# Tracing swaps in a nanobody against a DUF4351 protein

The target is a DUF4351 domain-containing protein from Cyanophyceae.

Target sequence: MRESVTYQDILQKGQKQGERIGLQLGLQQGKLELVMRLLTRRFGKIPREQEDKMNQLSTVQIEDLAEALLDFQSMSDLVSWLDNNS

Starting nanobody, numbered sequentially along the chain: EVQLVESGGGLVQPGGSLTLSCAASGSTSIFYYMAWYRQAPGKKRELVAGILKDGGTQYMDSVKGRFTISRDNAKNSVYLQMNSLRAEDTAVYYCAALDLDSEGNYVYWGQGTLVTVSS

Folding the sequences together gives this model.
Amino acid sequence: MRESVTYQDILQKGQKQGERIGLQLGLQQGKLELVMRLLTRRFGKIPREQEDKMNQLSTVQIEDLAEALLDFQSMSDLVSWLDNNS
Amino acid sequence: EVQLVESGGGLVQPGGSLTLSCAASGSTSIFYYMAWYRQAPGKKRELVAGILKDGGTQYMDSVKGRFTISRDNAKNSVYLQMNSLRAEDTAVYYCAALDLDSEGNYVYWGQGTLVTVSS
């Protein structure tokens, strides 16, 4: 009985850790998707080269882009930002 | 003209809570995106949380789980519920709005409200 409870406790902790990792990855993808939606609505379709650079950004870089995007005036500002930060 | 006015800032002890509000005037269009930024002395302005018209949200990692952004589209207002406040949350908090559905692509900023977390 005690070992069965401990085994279930270990499985539950492993399952929760897996769910936590999956949630973290999904939240990172959601942040990038939101940034891409904002940029697309503001400036039109993002060129494939820039989209590829955006998909390679780290979580910290995605947050930095989200902080800067409201200061952008055009798609060229995105291009310059990515050249300097990716 | 569109004006954003923040309120709800103040002095609070660590672990405390505050609710910030931002009300828009001078616009009948619902903003596509609203956000809270903050700037502490000597630091760059940083995004805290943002929310789309359809409810999609984003948070900086350091506030996730502690802060909740919400909006009332009928009032063109955005709110930030701040729980479990820490000293590093001390900053001037700014409301921002992106208007894409009226006369173009406009960004508006409020004047800010001060949040101080100190024992």

Every verdict on binding here rests on a predicted structure, so structures and outcomes alike are computed, not measured.

## 1. L52->Y and L100->Q

This mutant replaces leucines in the binder's CDR2 and CDR3 loops. Their contacts are unknown, because the starting design cannot be placed reliably on the target. The predicted complex is looser than with the start, which remains the incumbent, the best design so far. The mutant's placement is also uncertain, so contacts offer no explanation.

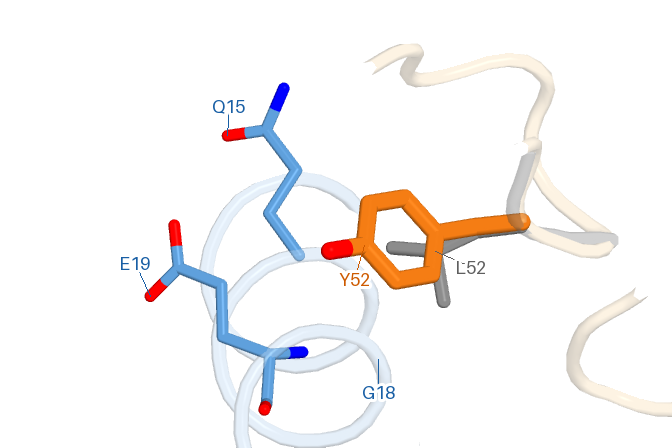
L52->Y near target Q15, G18 and E19, with the old binder laid onto the new pose, the old side chain gray, the new orange and target residues blue. Here and below, any dashes link polar atoms that lie close in one sampled model; the text goes by what most predictions agree on, which may be fewer bonds.

## 2. K53->D, Q58->F and V107->T

Two swaps fall in CDR2 and one in CDR3, all at positions without known contacts. Their predicted effect on binding is a large improvement, and all three pass into the new incumbent.

The binder now has a defined pose. Its F58 rests against target K31, V35, E63 and A66, its T107 meets target L70 and hydrogen-bonds to that residue's backbone, and its D53 grazes target R41. The ring plausibly covers nonpolar helix surface, while aspartate may suit a nearby arginine better than lysine does. No swap can be credited alone.

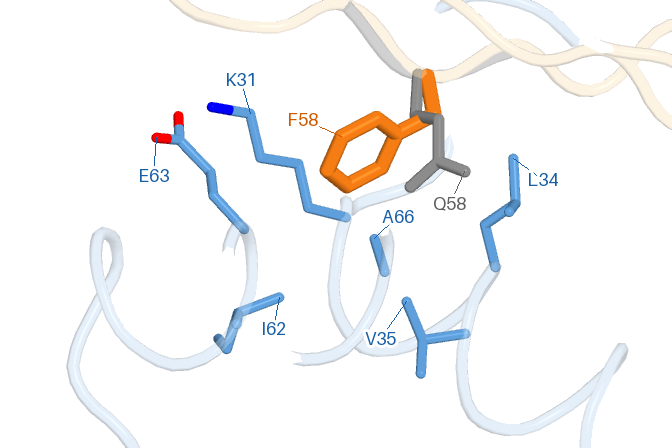
Q58->F beside target K31, V35, E63 and A66, with the old binder laid onto the new pose.

## 3. Y32->D, E103->R and T107->A

In CDR1, Y32 lies against target L38 and R41. In CDR3, E103 has no lasting contact, while T107 holds target L70. Relative to the incumbent, these swaps make a far poorer predicted binder. It has no reliable pose, perhaps because it gives up both an aromatic surface and a hydrogen-bonding hydroxyl.

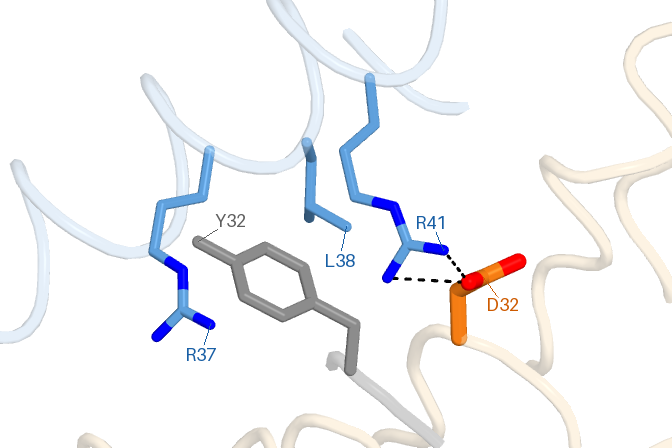
Y32->D with target R37, L38 and R41.

## 4. Y33->L, G56->V and L98->W

Y33 in CDR1 contacts target L38 and L70, G56 in CDR2 brushes target L34, and L98 in CDR3 sits against target R42 and L70. Introduced together, the swaps severely compromise predicted affinity. The new contacts are uncertain, but leucine may underfill the tyrosine's space while valine and tryptophan crowd theirs.

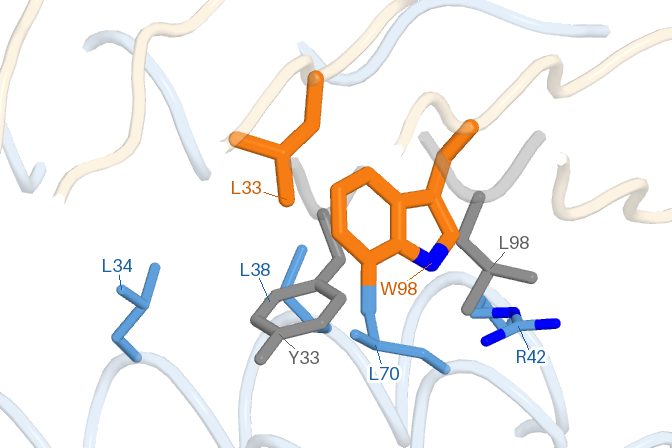
L98->W and Y33->L with target L34, L38, R42 and L70.

## 5. Y32->D, L52->F and T107->A

Binder L52 lightly touches target L34, R37 and L38, while binder Y32 covers target L38 and R41 and binder T107 meets target L70. The modelled complex is much looser than with the incumbent, and no dependable pose emerges. Y32->D and T107->A also appear in mutant 3, which casts suspicion on that pair without clearing L52->F.

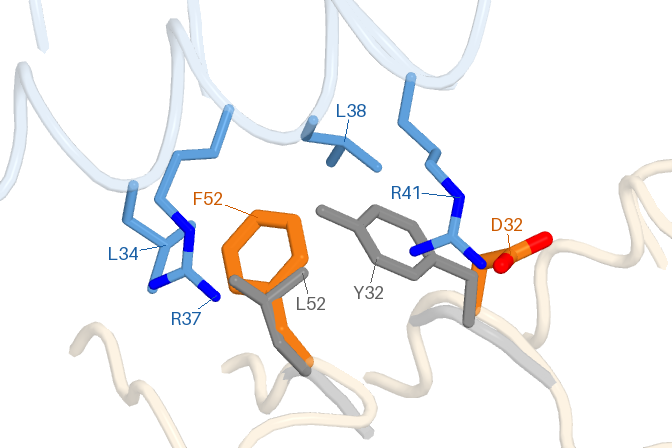
L52->F and Y32->D, overlaid on the earlier pose, with target L34, R37, L38 and R41.

## 6. Y33->K, G55->P and F58->P

G55 in CDR2 has no steady partner, whereas binder Y33 contacts target L38 and L70, and binder F58 covers the patch around target V35. The computed effect on binding is a large reduction. The mutant cannot be placed with confidence. Lysine would bring charge against leucines, and prolines restrict the backbone, so they may distort CDR2.

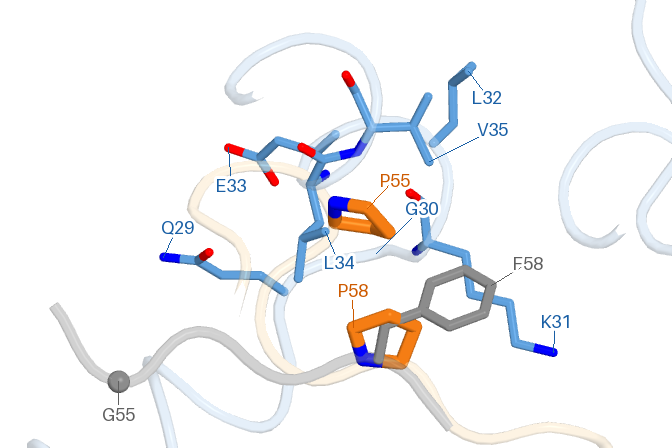
F58->P and G55->P, overlaid on the earlier pose, with target Q29 through V35.

## 7. L52->F, D53->T and G55->A

All three swaps lie in CDR2, where L52 skims target L34, R37 and L38, D53 grazes target R41, and G55 makes no regular contact. They are predicted to make a much poorer binder, with no settled pose. Light contact evidently does not guarantee room for change: loop shape or the negative charge may matter here.

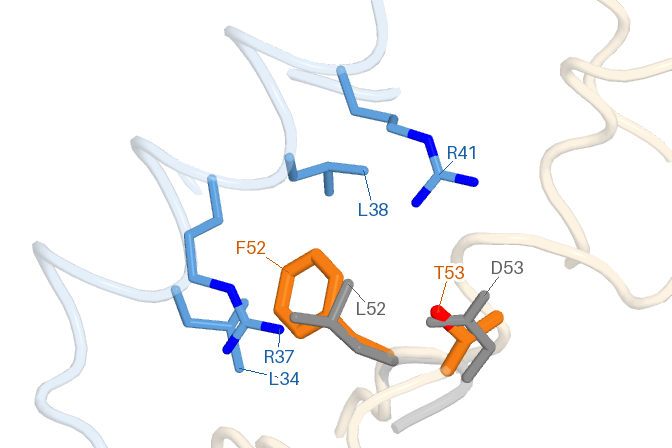
L52->F and D53->T, overlaid on the earlier pose, with target L34, R37, L38 and R41.

## 8. Y32->E, L52->Y and T57->Y

Binder Y32 leans on target L38 and R41, and CDR2 residues L52 and T57 both just reach target L34. With these swaps, expected affinity is badly compromised and the pose becomes uncertain. Glutamate could in principle pair with target R41, but it cannot supply a ring's flat surface, and the new tyrosines may overfill CDR2.

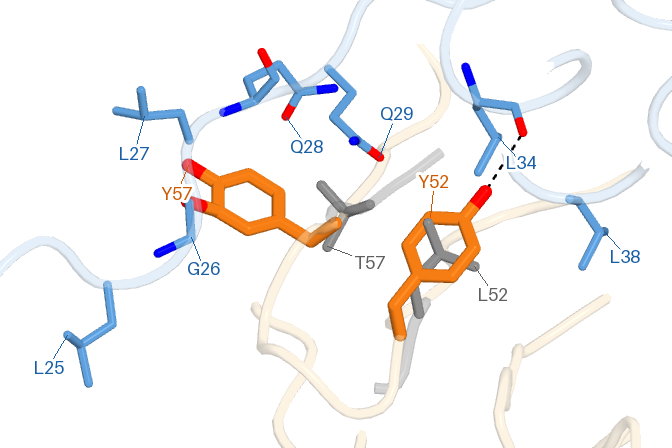
L52->Y and T57->Y with target L25 through Q29, L34 and L38.

## 9. Y33->W, G56->S and T107->D

Binder Y33 and T107 share target L70, with the tyrosine also reaching target L38, and binder G56 sits at the edge of target L34. The predicted complex is far looser than with the incumbent. Without a trustworthy pose the reasons are tentative: tryptophan may be too large, and charged aspartate is a poor neighbor for leucine.

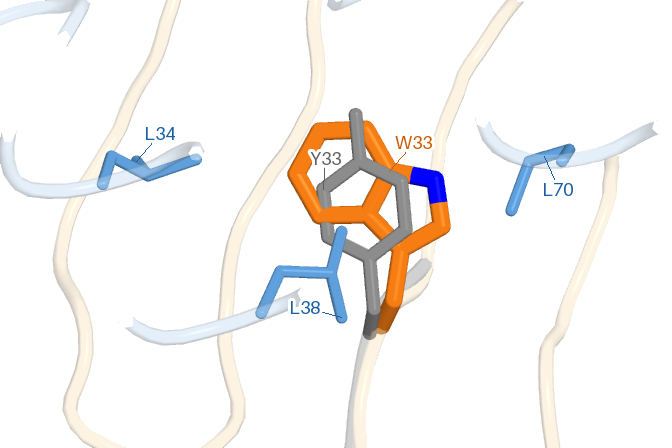
Y33->W, overlaid on the earlier pose, with target L34, L38 and L70.

## 10. T28->S, T57->I and N105->Q

T28 in CDR1 has no steady contact, and T57 in CDR2 brushes target L34. N105 in CDR3 lies against target R42 and hydrogen-bonds to its backbone. The predicted effect on binding is an improvement, and this mutant becomes the incumbent.

Binder Q105 keeps the asparagine's contacts and adds a hydrogen bond to target R42, while binder S28 and I57 behave like their predecessors. Glutamine's extra methylene may give its amide the needed reach, although that swap is not tested alone.

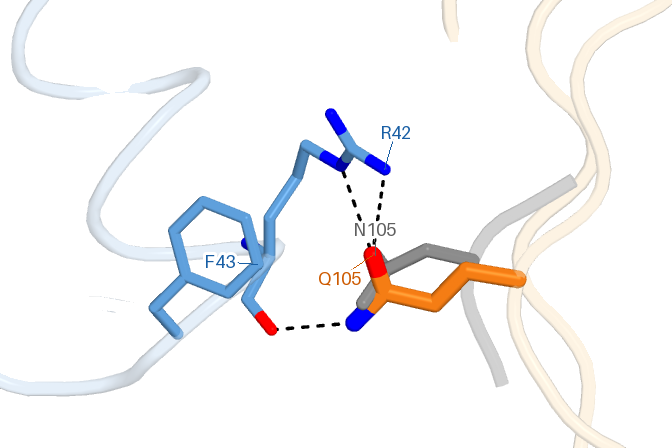
N105->Q with target R42 and F43.

## 11. F58->S, Y59->E and L98->Y

In this incumbent, F58 lies on target K31, E63 and A66, its CDR2 neighbor Y59 grazes target K31 and E63, and L98 meets target R42. The swaps make a far poorer binder in the prediction, leaving no reliable pose. Serine probably cannot replace the ring's packing, and glutamate may be repelled by target E63.

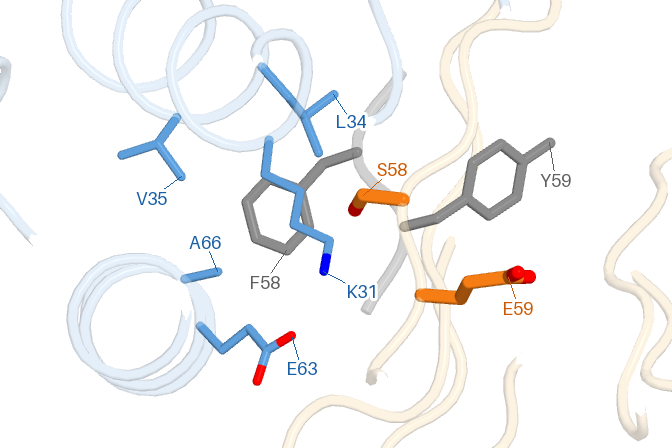
F58->S and Y59->E with target K31, L34, V35, E63 and A66.

## 12. I57->A and E103->D

Binder I57 only skims target L34, and binder E103 has no persistent partner. Shortening both gives an improved predicted affinity, and both swaps are carried forward.

Binder A57 lightly touches target L27 and L34, and binder D103 stays free. Binder F58 gains target L34 and loses target E63, while a salt bridge between binder R45 and target D71 disappears. A small neighbor may let the ring settle on more hydrophobic surface, but these mixed changes do not fully explain the gain or assign it to either swap.

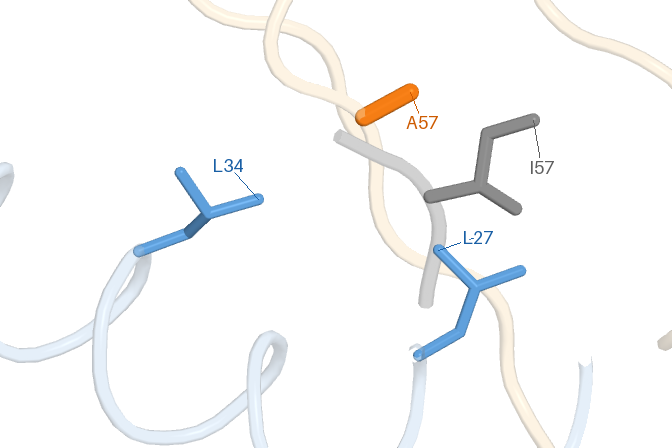
I57->A with target L27 and L34.

## 13. Y32->D, L100->E and T107->I

Binder Y32 and L100 both press against target R41, the tyrosine also against target L38, and binder T107 rests on target L70. The complex is predicted to be much looser than with the incumbent, and its geometry is unresolved. Acids beside an arginine look attractive, but arginine also offers a hydrocarbon stem and a flat face, which the original residues may use better.

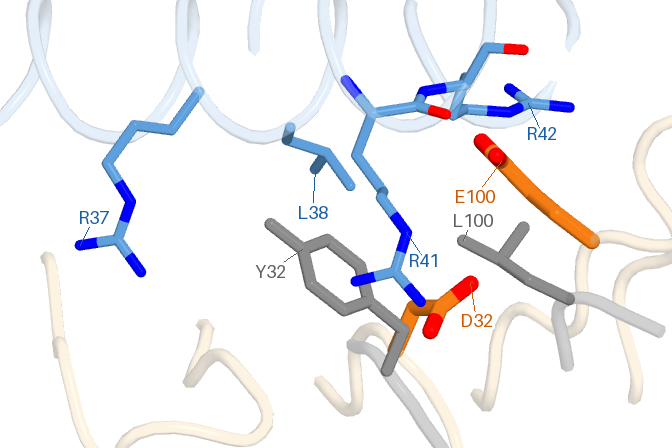
Y32->D and L100->E, overlaid on the earlier pose, with target R37, L38, R41 and R42.

## 14. A96->F, L98->E and L100->E

Within CDR3, A96 just reaches target L70, L98 contacts target R42 and L70, and L100 lies against target R41. The modelled effect on binding is a steep reduction, with no credible pose. The glutamates may pay more for shedding water than they recover from the arginines, and phenylalanine may not fit the alanine's space.

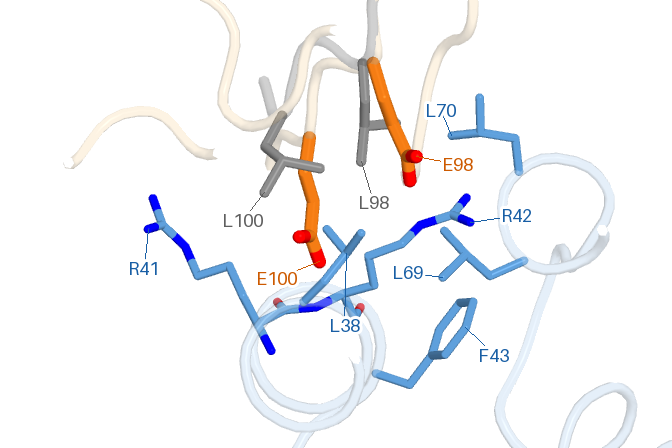
L98->E and L100->E, overlaid on the earlier pose, with target L38, R41, R42 and L70.

## 15. Y33->L, G56->V and A57->T

Binder Y33 sits on target L38 and L70, and binder G56 and A57 brush target L34, the alanine also reaching target L27. The swaps are expected to make a far poorer binder. Its placement is uncertain, as for mutant 4, which shares Y33->L and G56->V. Earlier incumbents dock with T57, so that shared pair is the likelier cause.

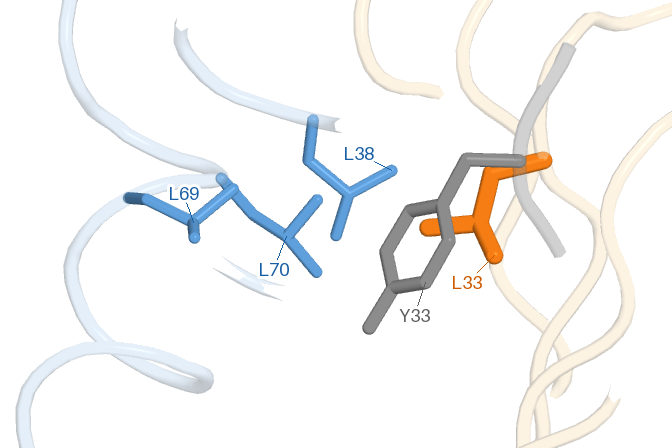
Y33->L with target L38, L69 and L70.

## 16. Y59->V, L98->V and T107->S

Binder Y59 hydrogen-bonds through its backbone to target K31. Binder L98 contacts target R42 and L70, and binder T107 shares the latter. Together, the swaps greatly compromise computed affinity.

Here a pose survives. Binder V59 keeps the backbone bond, V98 keeps the leucine's partners, and S107 trades packing on target L70 for a hydrogen bond to its backbone. Such similar contacts hardly explain so large a drop, though smaller side chains may fill the interface less completely.

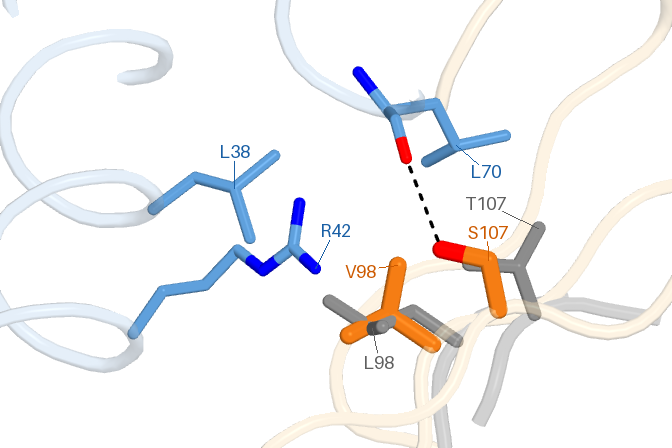
L98->V and T107->S with target L38, R42 and L70.

## 17. Y32->N, D54->S and F58->W

D54 in CDR2 forms a salt bridge with target R37. Binder Y32 covers target L38 and R41, and binder F58 covers target K31, L34 and V35. The predicted complex is far looser than with the incumbent and has no clear arrangement. The lost ring, the lost charge pair and tryptophan's bulk could each contribute.

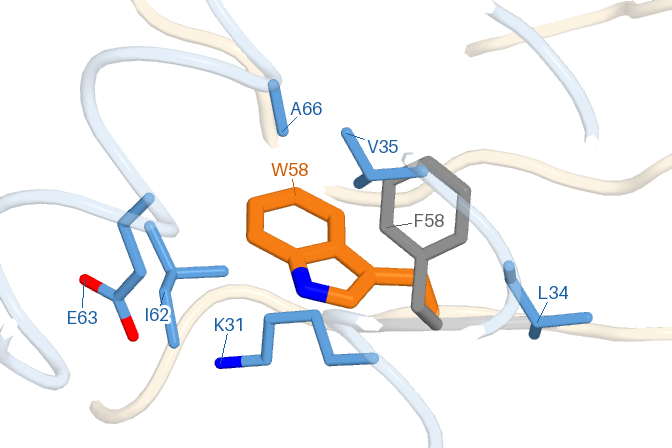
F58->W, overlaid on the earlier pose, with target K31, L34, V35 and A66.

## 18. F58->D and A96->M

Binder F58 nestles against target K31, L34 and V35, while binder A96 grazes target L70. The expected effect on binding is a large reduction, and the new contacts cannot be trusted. Aspartate would put charge on a largely nonpolar patch, and methionine may crowd target L70.

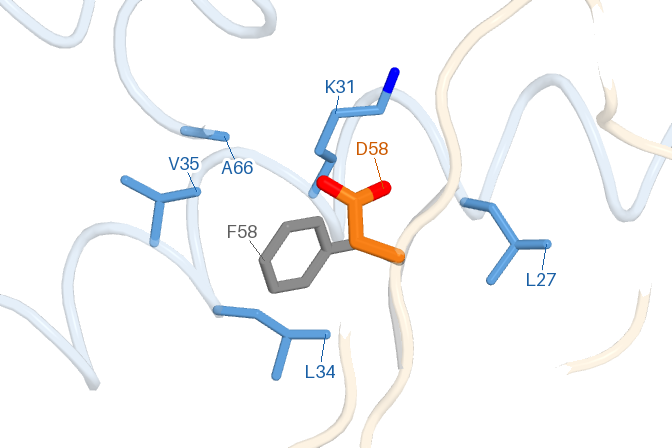
F58->D, overlaid on the earlier pose, with target L27, K31, L34, V35 and A66.

## 19. Y33->F and L52->I

Binder Y33 contacts target L38 and L70, and binder L52 now sits firmly against target L34, R37 and L38. Relative to the incumbent, these swaps make a much poorer predicted binder, without a dependable pose. One removes only a hydroxyl and the other moves a branch point, which suggests a demanding fit at one or both positions. The contacts do not say which.

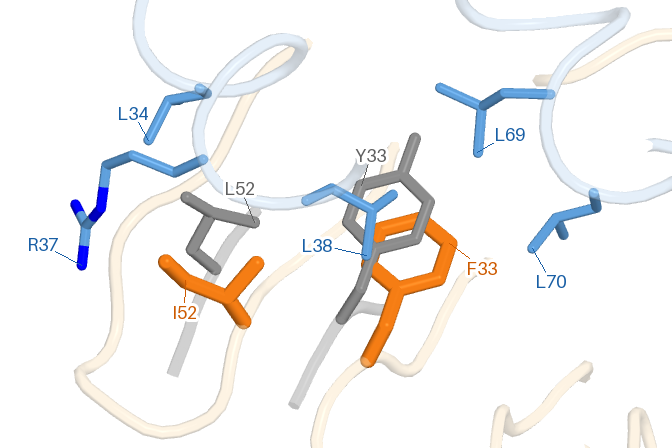
Y33->F and L52->I with target L34, R37, L38, L69 and L70.

## What this target wants from a binder

The best design is mutant 12, which differs from the start by T28->S, K53->D, T57->A, Q58->F, E103->D, N105->Q and V107->T. It is predicted to bind far better than the start, with moderate confidence in the modelled interface.

Final sequence: EVQLVESGGGLVQPGGSLTLSCAASGSSSIFYYMAWYRQAPGKKRELVAGILDDGGAFYMDSVKGRFTISRDNAKNSVYLQMNSLRAEDTAVYYCAALDLDSDGQYTYWGQGTLVTVSS

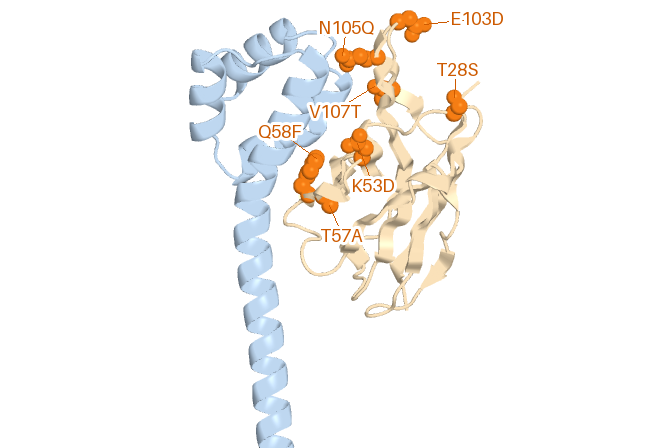
The whole final complex, with the target pale blue, the binder pale orange and side chains that differ from the start as orange spheres.

The predictions favor closely fitted aromatic and aliphatic side chains over the target's helical patch of L34, V35, L38 and L70 and the adjoining arginines. On the binder, that means tyrosines at 32 and 33, phenylalanine at 58, leucines at 52, 98 and 100, and threonine at 107. The framework, never varied here, also takes part: binder Y37 and W109 meet target L70, binder L47 meets target A66 and E67, and binder M60 and D61 meet target E63.

Around this packing, the favored design pairs binder D54 with target R37 and binder D61 with target K31, and hydrogen-bonds binder Q105 to target R42. It also has aspartate at 53 and small residues at 55 to 57 and 96.

The predictions disfavor mutants that put charge in place of packing residues, even beside an arginine, or that shrink, enlarge or reshape those residues. Because every mutant combines swaps, these preferences are firmer for the combinations than for any single position.